A nanobody against Mlc titration factor A

The target is Mlc titration factor A from Pseudomonadota, possibly a single domain of it: MRNGEANGRPPLPPGIPTAEWQQVLLASYDAFCAAVDRADDGGEETVFDPYAAENPGEFFAVMSEAFFETPQRLRAEFPDLYANLARFYRQDPATRMWPAGSAAPG

The starting binder is a nanobody, numbered sequentially along its chain: QVQLVESGGGSVQAGGSLRLSCAASGSTFGIEAVGWFRQAPGKEREGVAALRLYAGSPYYANSVKGRFTVSLDNAKNTVYLQMNSLKPEDTALYYCAARVHFGPGLRKAEYWDYWGQGTQVTVSA

Predicted complex (target, then binder):
Amino acid sequence: MRNGEANGRPPLPPGIPTAEWQQVLLASYDAFCAAVDRADDGGEETVFDPYAAENPGEFFAVMSEAFFETPQRLRAEFPDLYANLARFYRQDPATRMWPAGSAAPG
Amino acid sequence: QVQLVESGGGSVQAGGSLRLSCAASGSTFGIEAVGWFRQAPGKEREGVAALRLYAGSPYYANSVKGRFTVSLDNAKNTVYLQMNSLKPEDTALYYCAARVHFGPGLRKAEYWDYWGQGTQVTVSA
């Protein structure tokens, strides 16, 4: 119940300090907010839906989905966040031909 | 609910330094960012520097990068703005501000919820 809800803090494996995890998530969120601001000022559209900037919980949810569905995009945009998610899930889907979670036919 | 009081303003010659302080009192519950804005006569209020309380990367306006440093003393509920290598164009009324919500828009005054009264900084040539 407490872990990973609106605050984006899932339980962590040994060797990933909670403060480091939170700092990377929140620094990535802050960078995304800056990118939304640049897009609002006439710059390039953000790669991810600006709704993810609503709060850090929404940001985490969108980026966690992207880790499995569009991992190359996530790694390109948020390399430190990608690296932490790869450590947490013990997977590196951006280096695969098939996205993580692809099911066998049938 | 939060009250913000700036201090440390004054007159200084170009090249000098000043340190502004902003003491927060009352309820600080839910504050997500603190920062500094400034307003020169006849101009719009502009963002100078800001901190999200949950992140370590401060925001700075391009005109002050490398010269100004924003910092927070959590124990004293006080935000500081260290201003070095001051220029006459830094002359303005400096405001402390706080916002109680997440989201983009740190440089835009309309997205900030609480404001101090301002402290004058005057930089003579």

All structures and effects described here come from computation, and none has been measured in an experiment.

The first candidate is R52→K + L106→R. The binder's R52, in CDR2, lies against the target's D30 and C33 and forms a salt bridge with D30, while L106, in CDR3, only grazes the target's D37. The modelled interaction gets much weaker, and no reliable placement of the binder emerges. Lysine keeps the charge but lacks arginine's broad guanidinium group, which may matter here, although either swap could be responsible.

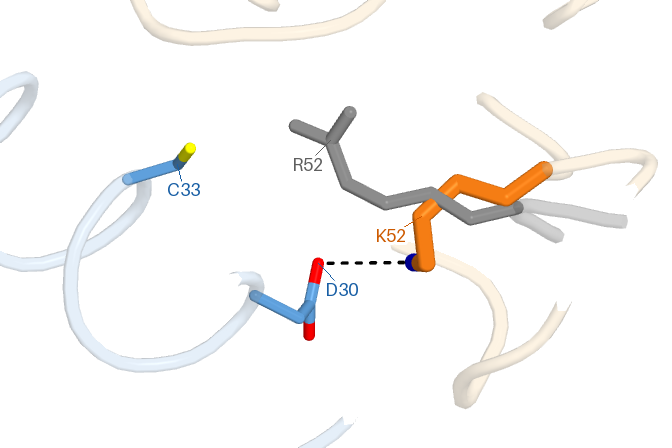
R52→K beside D30 and C33, with the old side chain gray, the new one orange and the target's residues blue. These views use one predicted model apiece and draw its polar contacts as dashes; only those that persist from model to model count as bonds in the text.

Next comes P104→I. This CDR3 proline rests on the target's C33, V36 and A53, a small nonpolar patch. By the model, the candidate is far less likely to bind, and its position on the target is uncertain. Isoleucine is also nonpolar, so the loss probably reflects proline's compact shape or the restraint it places on the loop.

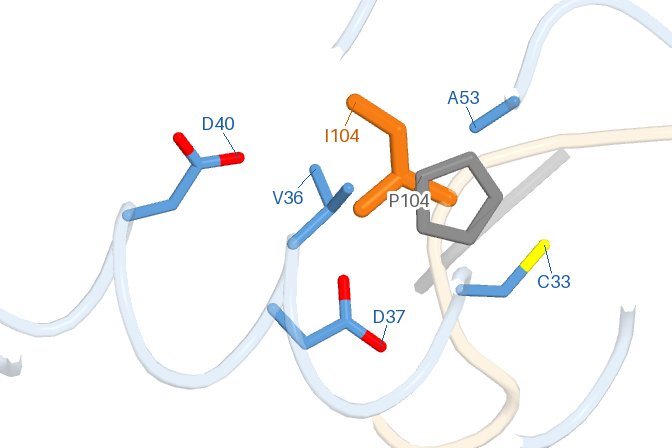
P104→I near the target's C33, V36 and A53.

A55→P + F102→I alters two loops. The binder's A55, in CDR2, just brushes the target's L26, and its F102, in CDR3, lies against the target's Y29, N55 and P56. The modelled interaction weakens sharply, leaving no dependable arrangement to inspect. Proline could distort CDR2, or the missing aromatic ring could matter; this pair cannot distinguish the two.

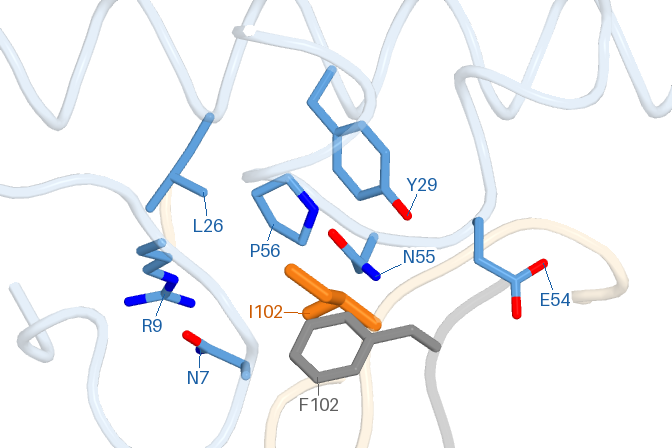
F102→I with the target's L26, Y29, N55 and P56.

L106→R is now tried alone, replacing the leucine that skims the target's D37. Binding becomes much less likely, by the model, and the binder finds no convincing position. A nearby aspartate is evidently not enough to make arginine useful, perhaps because the long, charged side chain disturbs the loop. This swap could by itself account for the first candidate's result.

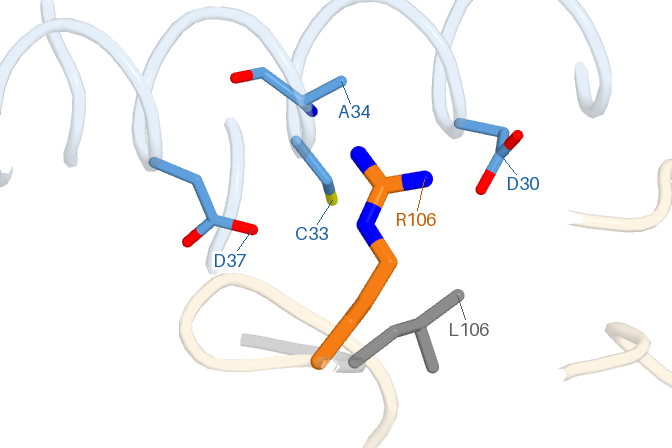
L106→R near the target's C33, A34 and D37.

P104→F puts an aromatic ring where the binder's proline meets the target's C33, V36 and A53. The modelled interaction is far weaker, with no trustworthy geometry. Two larger hydrophobic residues have now fared badly here, suggesting that the site depends on a close fit or on proline's backbone shape.

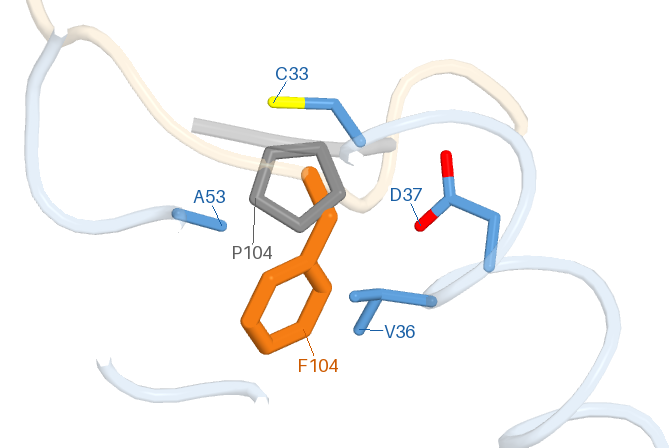
P104→F among the target's C33, V36, D37 and A53.

A55→S + F102→I again replaces the alanine at the edge of the target's L26 and the phenylalanine on its Y29, N55 and P56. The modelled interaction gets stronger, and this candidate becomes the current lead, carrying both swaps forward. The binder's S55 hydrogen-bonds to the target's D30, both through its side chain and by a backbone bond, and lies against D30 and A31. I102 settles on the target's Y29 and D30.

Elsewhere, the binder's R52 gains contact with A34, L106 makes a backbone hydrogen bond to D37, and Y54 trades the target's Y29 for Q23, while G103 loses its backbone bond to Y29. A small hydroxyl suits an aspartate neighbor, but the credit cannot yet be divided. Since I102 is acceptable here, proline at 55 was the likelier problem earlier.

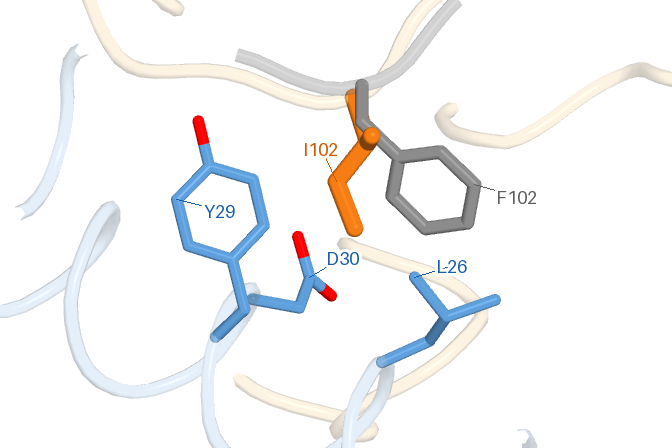
F102→I beside the target's L26, Y29 and D30.

The following candidate is S57→T + I102→F. In the current lead, S57 of CDR2 lightly touches the target's A31 and A34, and I102 sits on Y29 and D30. The modelled interaction weakens. T57 gains a hydrogen bond to D30, and F102 returns to the target's Y29, N55 and P56, but the binder shifts. Its R52 loses packing against D30 and A34, along with a salt bridge to D37 that it makes in the current lead. Those losses plausibly outweigh the gains.

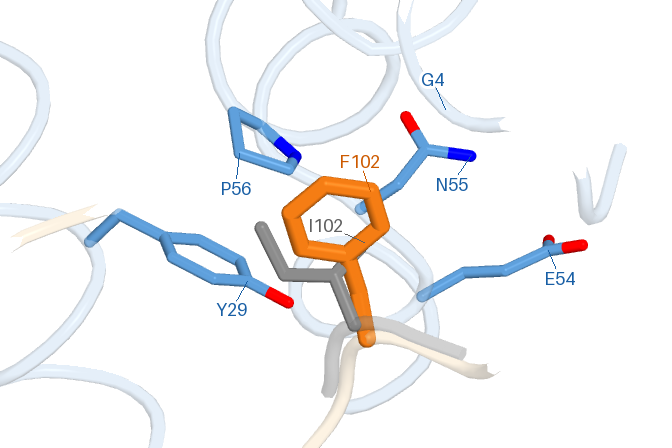
I102→F with the target's Y29, N55 and P56.

S55→K + S57→K replaces two binder serines, the first hydrogen-bonded to the target's D30 and the second at the fringe of A31 and A34. The model makes this candidate far less likely to bind and cannot place it with confidence. Although positive charge might seem to suit an acidic helix, two long side chains probably crowd this close approach, and the hydroxyl at 55 is gone.

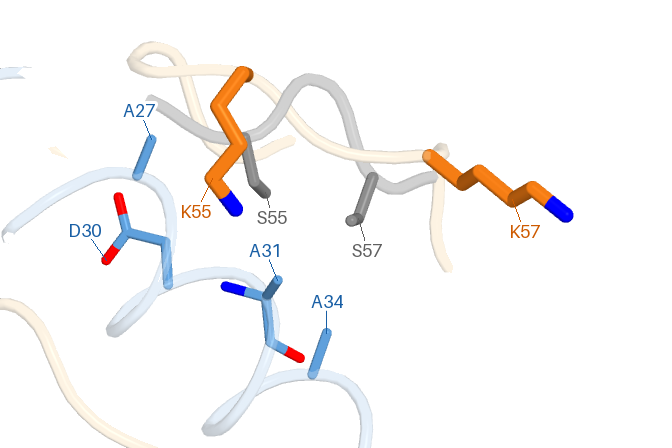
S55→K + S57→K facing the target's A27, D30, A31 and A34.

R52→Y changes the binder arginine that lies along the target's D30, C33 and A34 and forms salt bridges with both D30 and D37. A much weaker modelled interaction results. Tyrosine covers the same three residues and hydrogen-bonds to D37, but being neutral it makes neither salt bridge. With the packing largely preserved, the lost charge pairing is the likely cause.

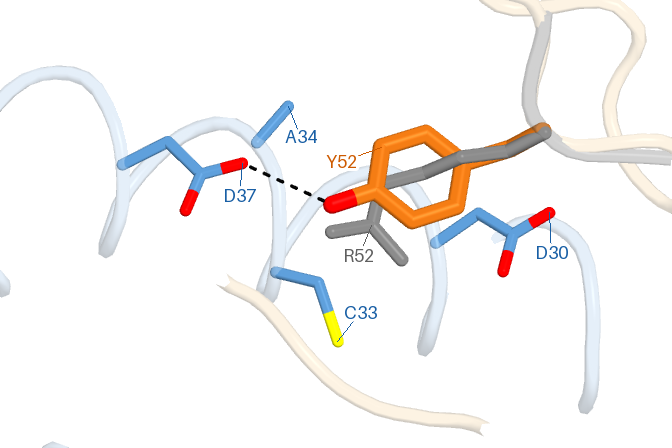
R52→Y against the target's D30, C33, A34 and D37.

I102→Y replaces the binder isoleucine resting on the target's Y29 and D30. This candidate is less likely to bind, by the model. Like phenylalanine, the tyrosine lies on the target's Y29, N55 and P56, and the binder shifts. G103 recovers its backbone bond to Y29 and S57 bonds to D30, but R52 loses A34 and its salt bridge to D37. A ring at 102 appears to favor an orientation that serves R52 less well.

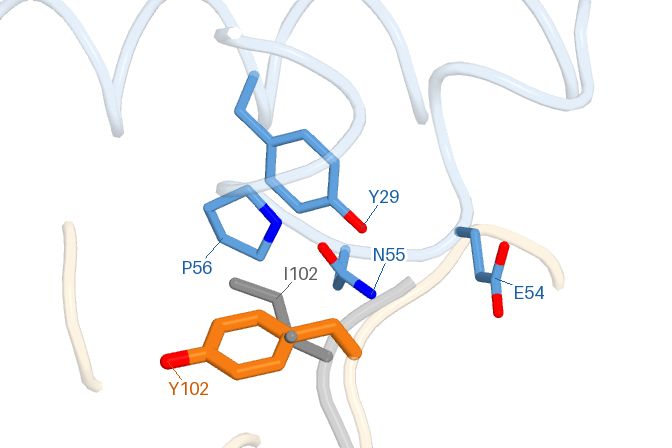
I102→Y near the target's Y29, N55 and P56.

H101→T concerns a CDR3 residue with no lasting contact with the target. The modelled interaction is essentially unchanged, and the current lead keeps its histidine. Threonine makes no stable contact either, which suggests that this side chain has little part in recognition.

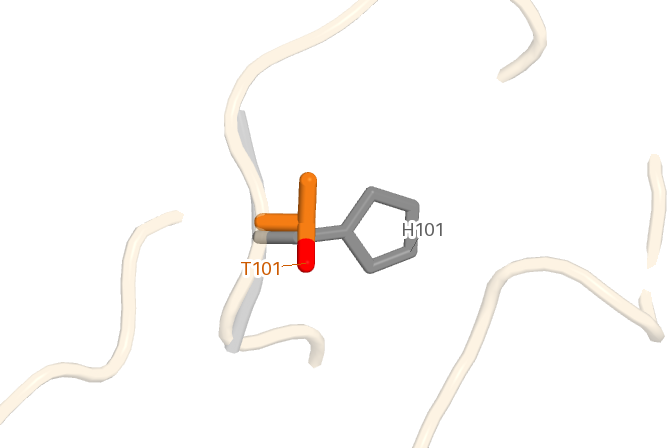
H101→T, with no target residue close enough to be drawn.

With R52→H, histidine replaces the binder arginine that spans the target's D30 and D37 and lies over C33 and A34. By the model, binding is far less likely, and no well-defined complex forms. Histidine is shorter and mostly uncharged at neutral pH, so it probably cannot engage both aspartates.

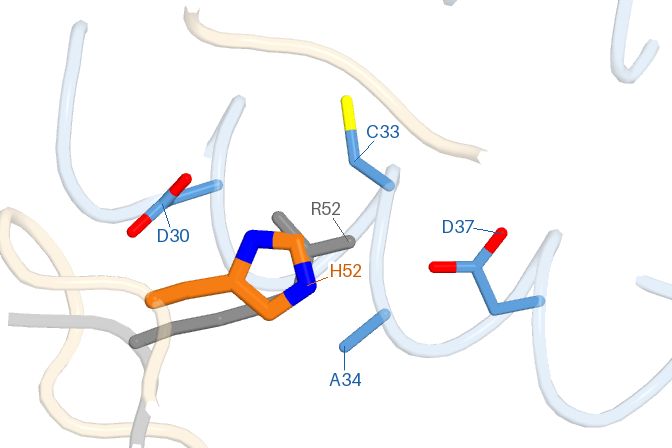
R52→H with the target's D30, C33, A34 and D37.

Y59→K + P104→I pairs a swap at a CDR2 tyrosine that just reaches the target's D41 with one at the proline, which now sits on C33 and A53. The modelled interaction gets much weaker, and the binder's placement is unresolved. P104→I alone did comparable harm in the starting design, so little can be learned about lysine at 59.

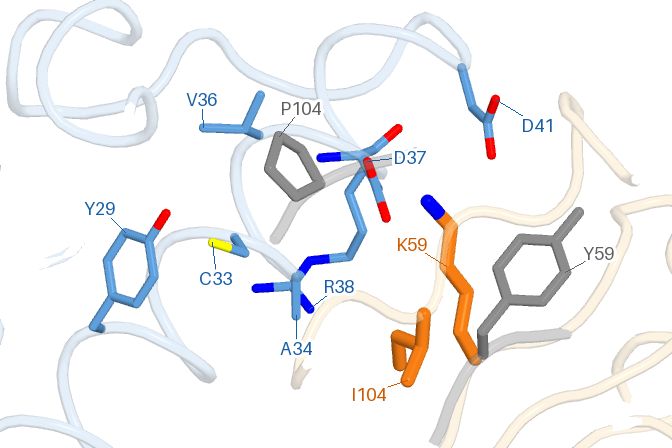
Y59→K + P104→I near the target's C33, V36, D37 and D41.

In R52→K + S57→T, the binder's outgoing residues are the arginine paired with the target's D30 and D37 and the serine bordering A31 and A34. The candidate is much less likely to bind, by the model, and yields no credible arrangement. Lysine's single amino group may be unable to span two aspartates as a guanidinium can, though neither swap has been tested alone.

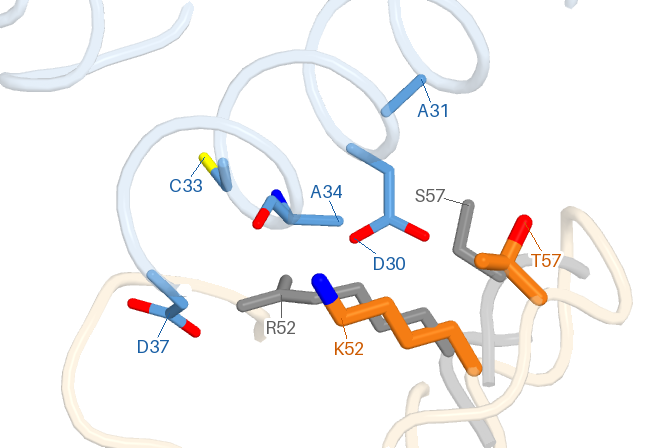
R52→K + S57→T beside the target's D30, A31, A34 and D37.

Y54→R changes a CDR2 tyrosine that lies against the target's Q23, L26 and D30. The modelled interaction strengthens, and R54 joins S55 and I102 in the current lead. The arginine keeps the contacts with L26 and D30, loses Q23 and shows no new salt bridge, so the contacts do not explain the gain. One possibility is that its long aliphatic stem preserves the packing while its charge complements the acidic surface from a distance.

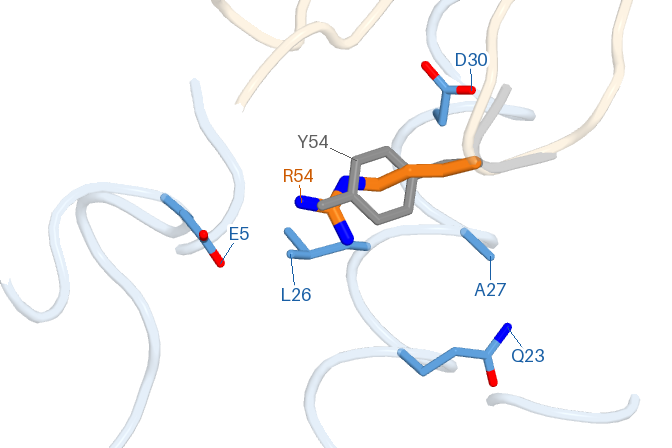
Y54→R near the target's Q23, L26, A27 and D30.

R52→Y + R107→K replaces two binder arginines, the one bridging the target's D30 and D37 and one in CDR3 that forms a salt bridge with D41. The modelled interaction is far weaker. K107 keeps the bridge to D41, whereas Y52 retains only packing on D30, C33 and A34. The binder's R54 now pairs with D30, but S55 loses its hydrogen bonds there and the binder's E32 comes close to that like charge. Given its earlier effect alone, R52→Y is the probable cause.

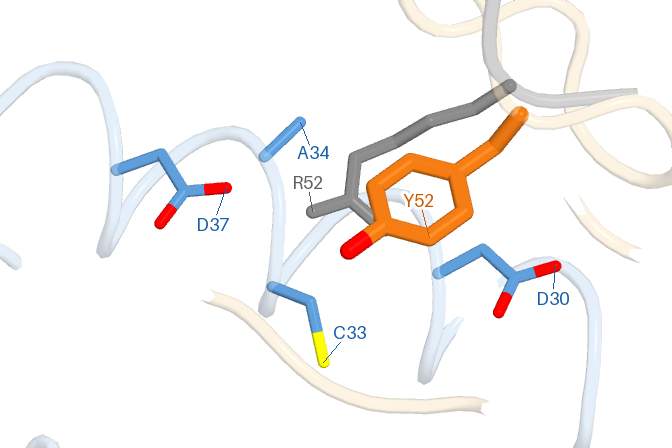
R52→Y over the target's D30, C33, A34 and D37.

I102→F is tried by itself, at a point when the binder's isoleucine touches the target's L26, Y29 and D30. Binding is less likely, by the model. The ring once more lies on the target's Y29, N55 and P56, and the binder shifts. Although S57 and G103 gain hydrogen bonds, R52 loses A34 and its bridge to D37, and R54 comes off D30. This isolates the advantage of isoleucine over phenylalanine, which seems to lie in how it lets CDR2 sit on the helix.

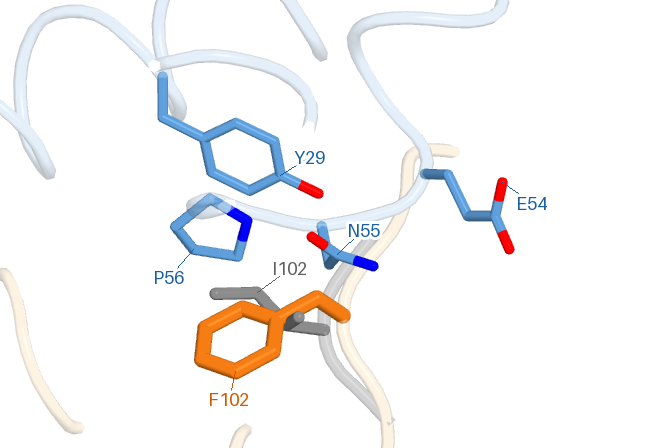
I102→F beside the target's Y29, N55 and P56.

F29→R + S55→H combines a swap at the binder's F29, a CDR1 residue without stable target contact, with one at the serine that hydrogen-bonds to the target's D30. The modelled interaction weakens greatly. R29 also stays clear of the target, and H55 lies against D30 and A31 without the hydrogen bonds. The binder's R54 gains a salt bridge to D30, but R52 loses its own. The bulkier histidine probably upsets the bonding around D30, though an indirect effect of R29 cannot be excluded.

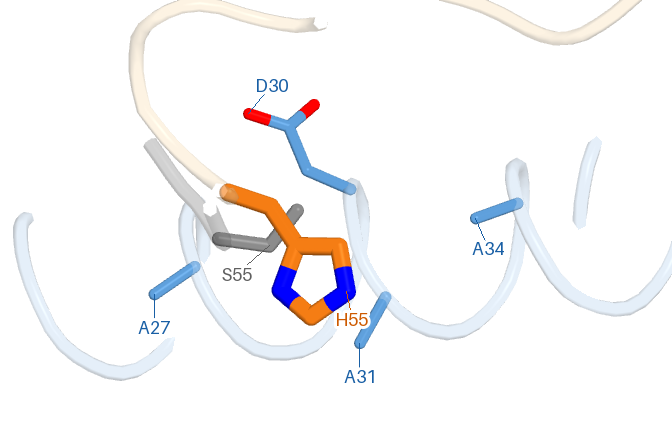
S55→H with the target's A27, D30, A31 and A34.

The best design overall carries Y54→R + A55→S + F102→I. By the model it is far more likely to bind than the starting nanobody, although its predicted interface is only moderately certain.

Its sequence is: QVQLVESGGGSVQAGGSLRLSCAASGSTFGIEAVGWFRQAPGKEREGVAALRLRSGSPYYANSVKGRFTVSLDNAKNTVYLQMNSLKPEDTALYYCAARVHIGPGLRKAEYWDYWGQGTQVTVSA

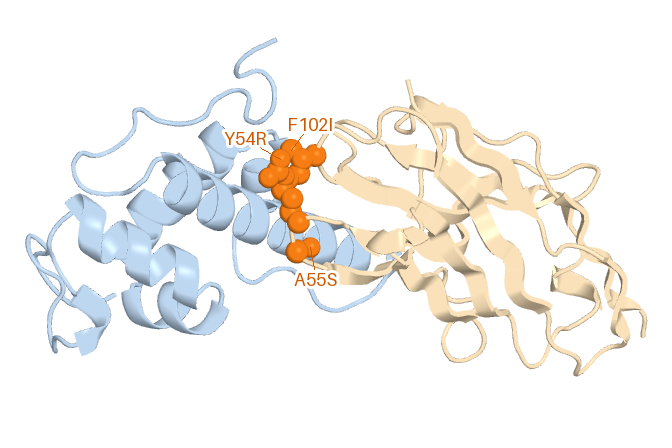
The final complex, with the target pale blue, the binder pale orange and the side chains that differ from the start as orange spheres.

The predictions favor a binder that reads the target's acidic helical face, from L26 to D41, with well-placed charges and compact neighbors. In CDR2, position 52 calls for arginine, bridging the target's D30 and D37 across C33 and A34. Position 55 suits a small hydrogen-bonding residue, serine, beside D30, and position 54 prefers arginine to tyrosine against L26 and D30.

In CDR3, the predictions favor isoleucine at 102, on the target's L26, Y29 and D30, and proline at 104, on C33 and A53. The binder's G105 and L106 make backbone hydrogen bonds to D37. The target's D41 forms a salt bridge with the binder's R107, and its backbone hydrogen-bonds to the framework residue N62.

The modelled results argue against replacing the binder's R52 or P104, against aromatic rings at 102 and against arginine at 106. Proline and bulky residues at 55 also look unfavorable, though they appear only in paired swaps. Added positive charge is no general remedy on this acidic target, and new contacts do not seem to make up for the loss of either of R52's salt bridges.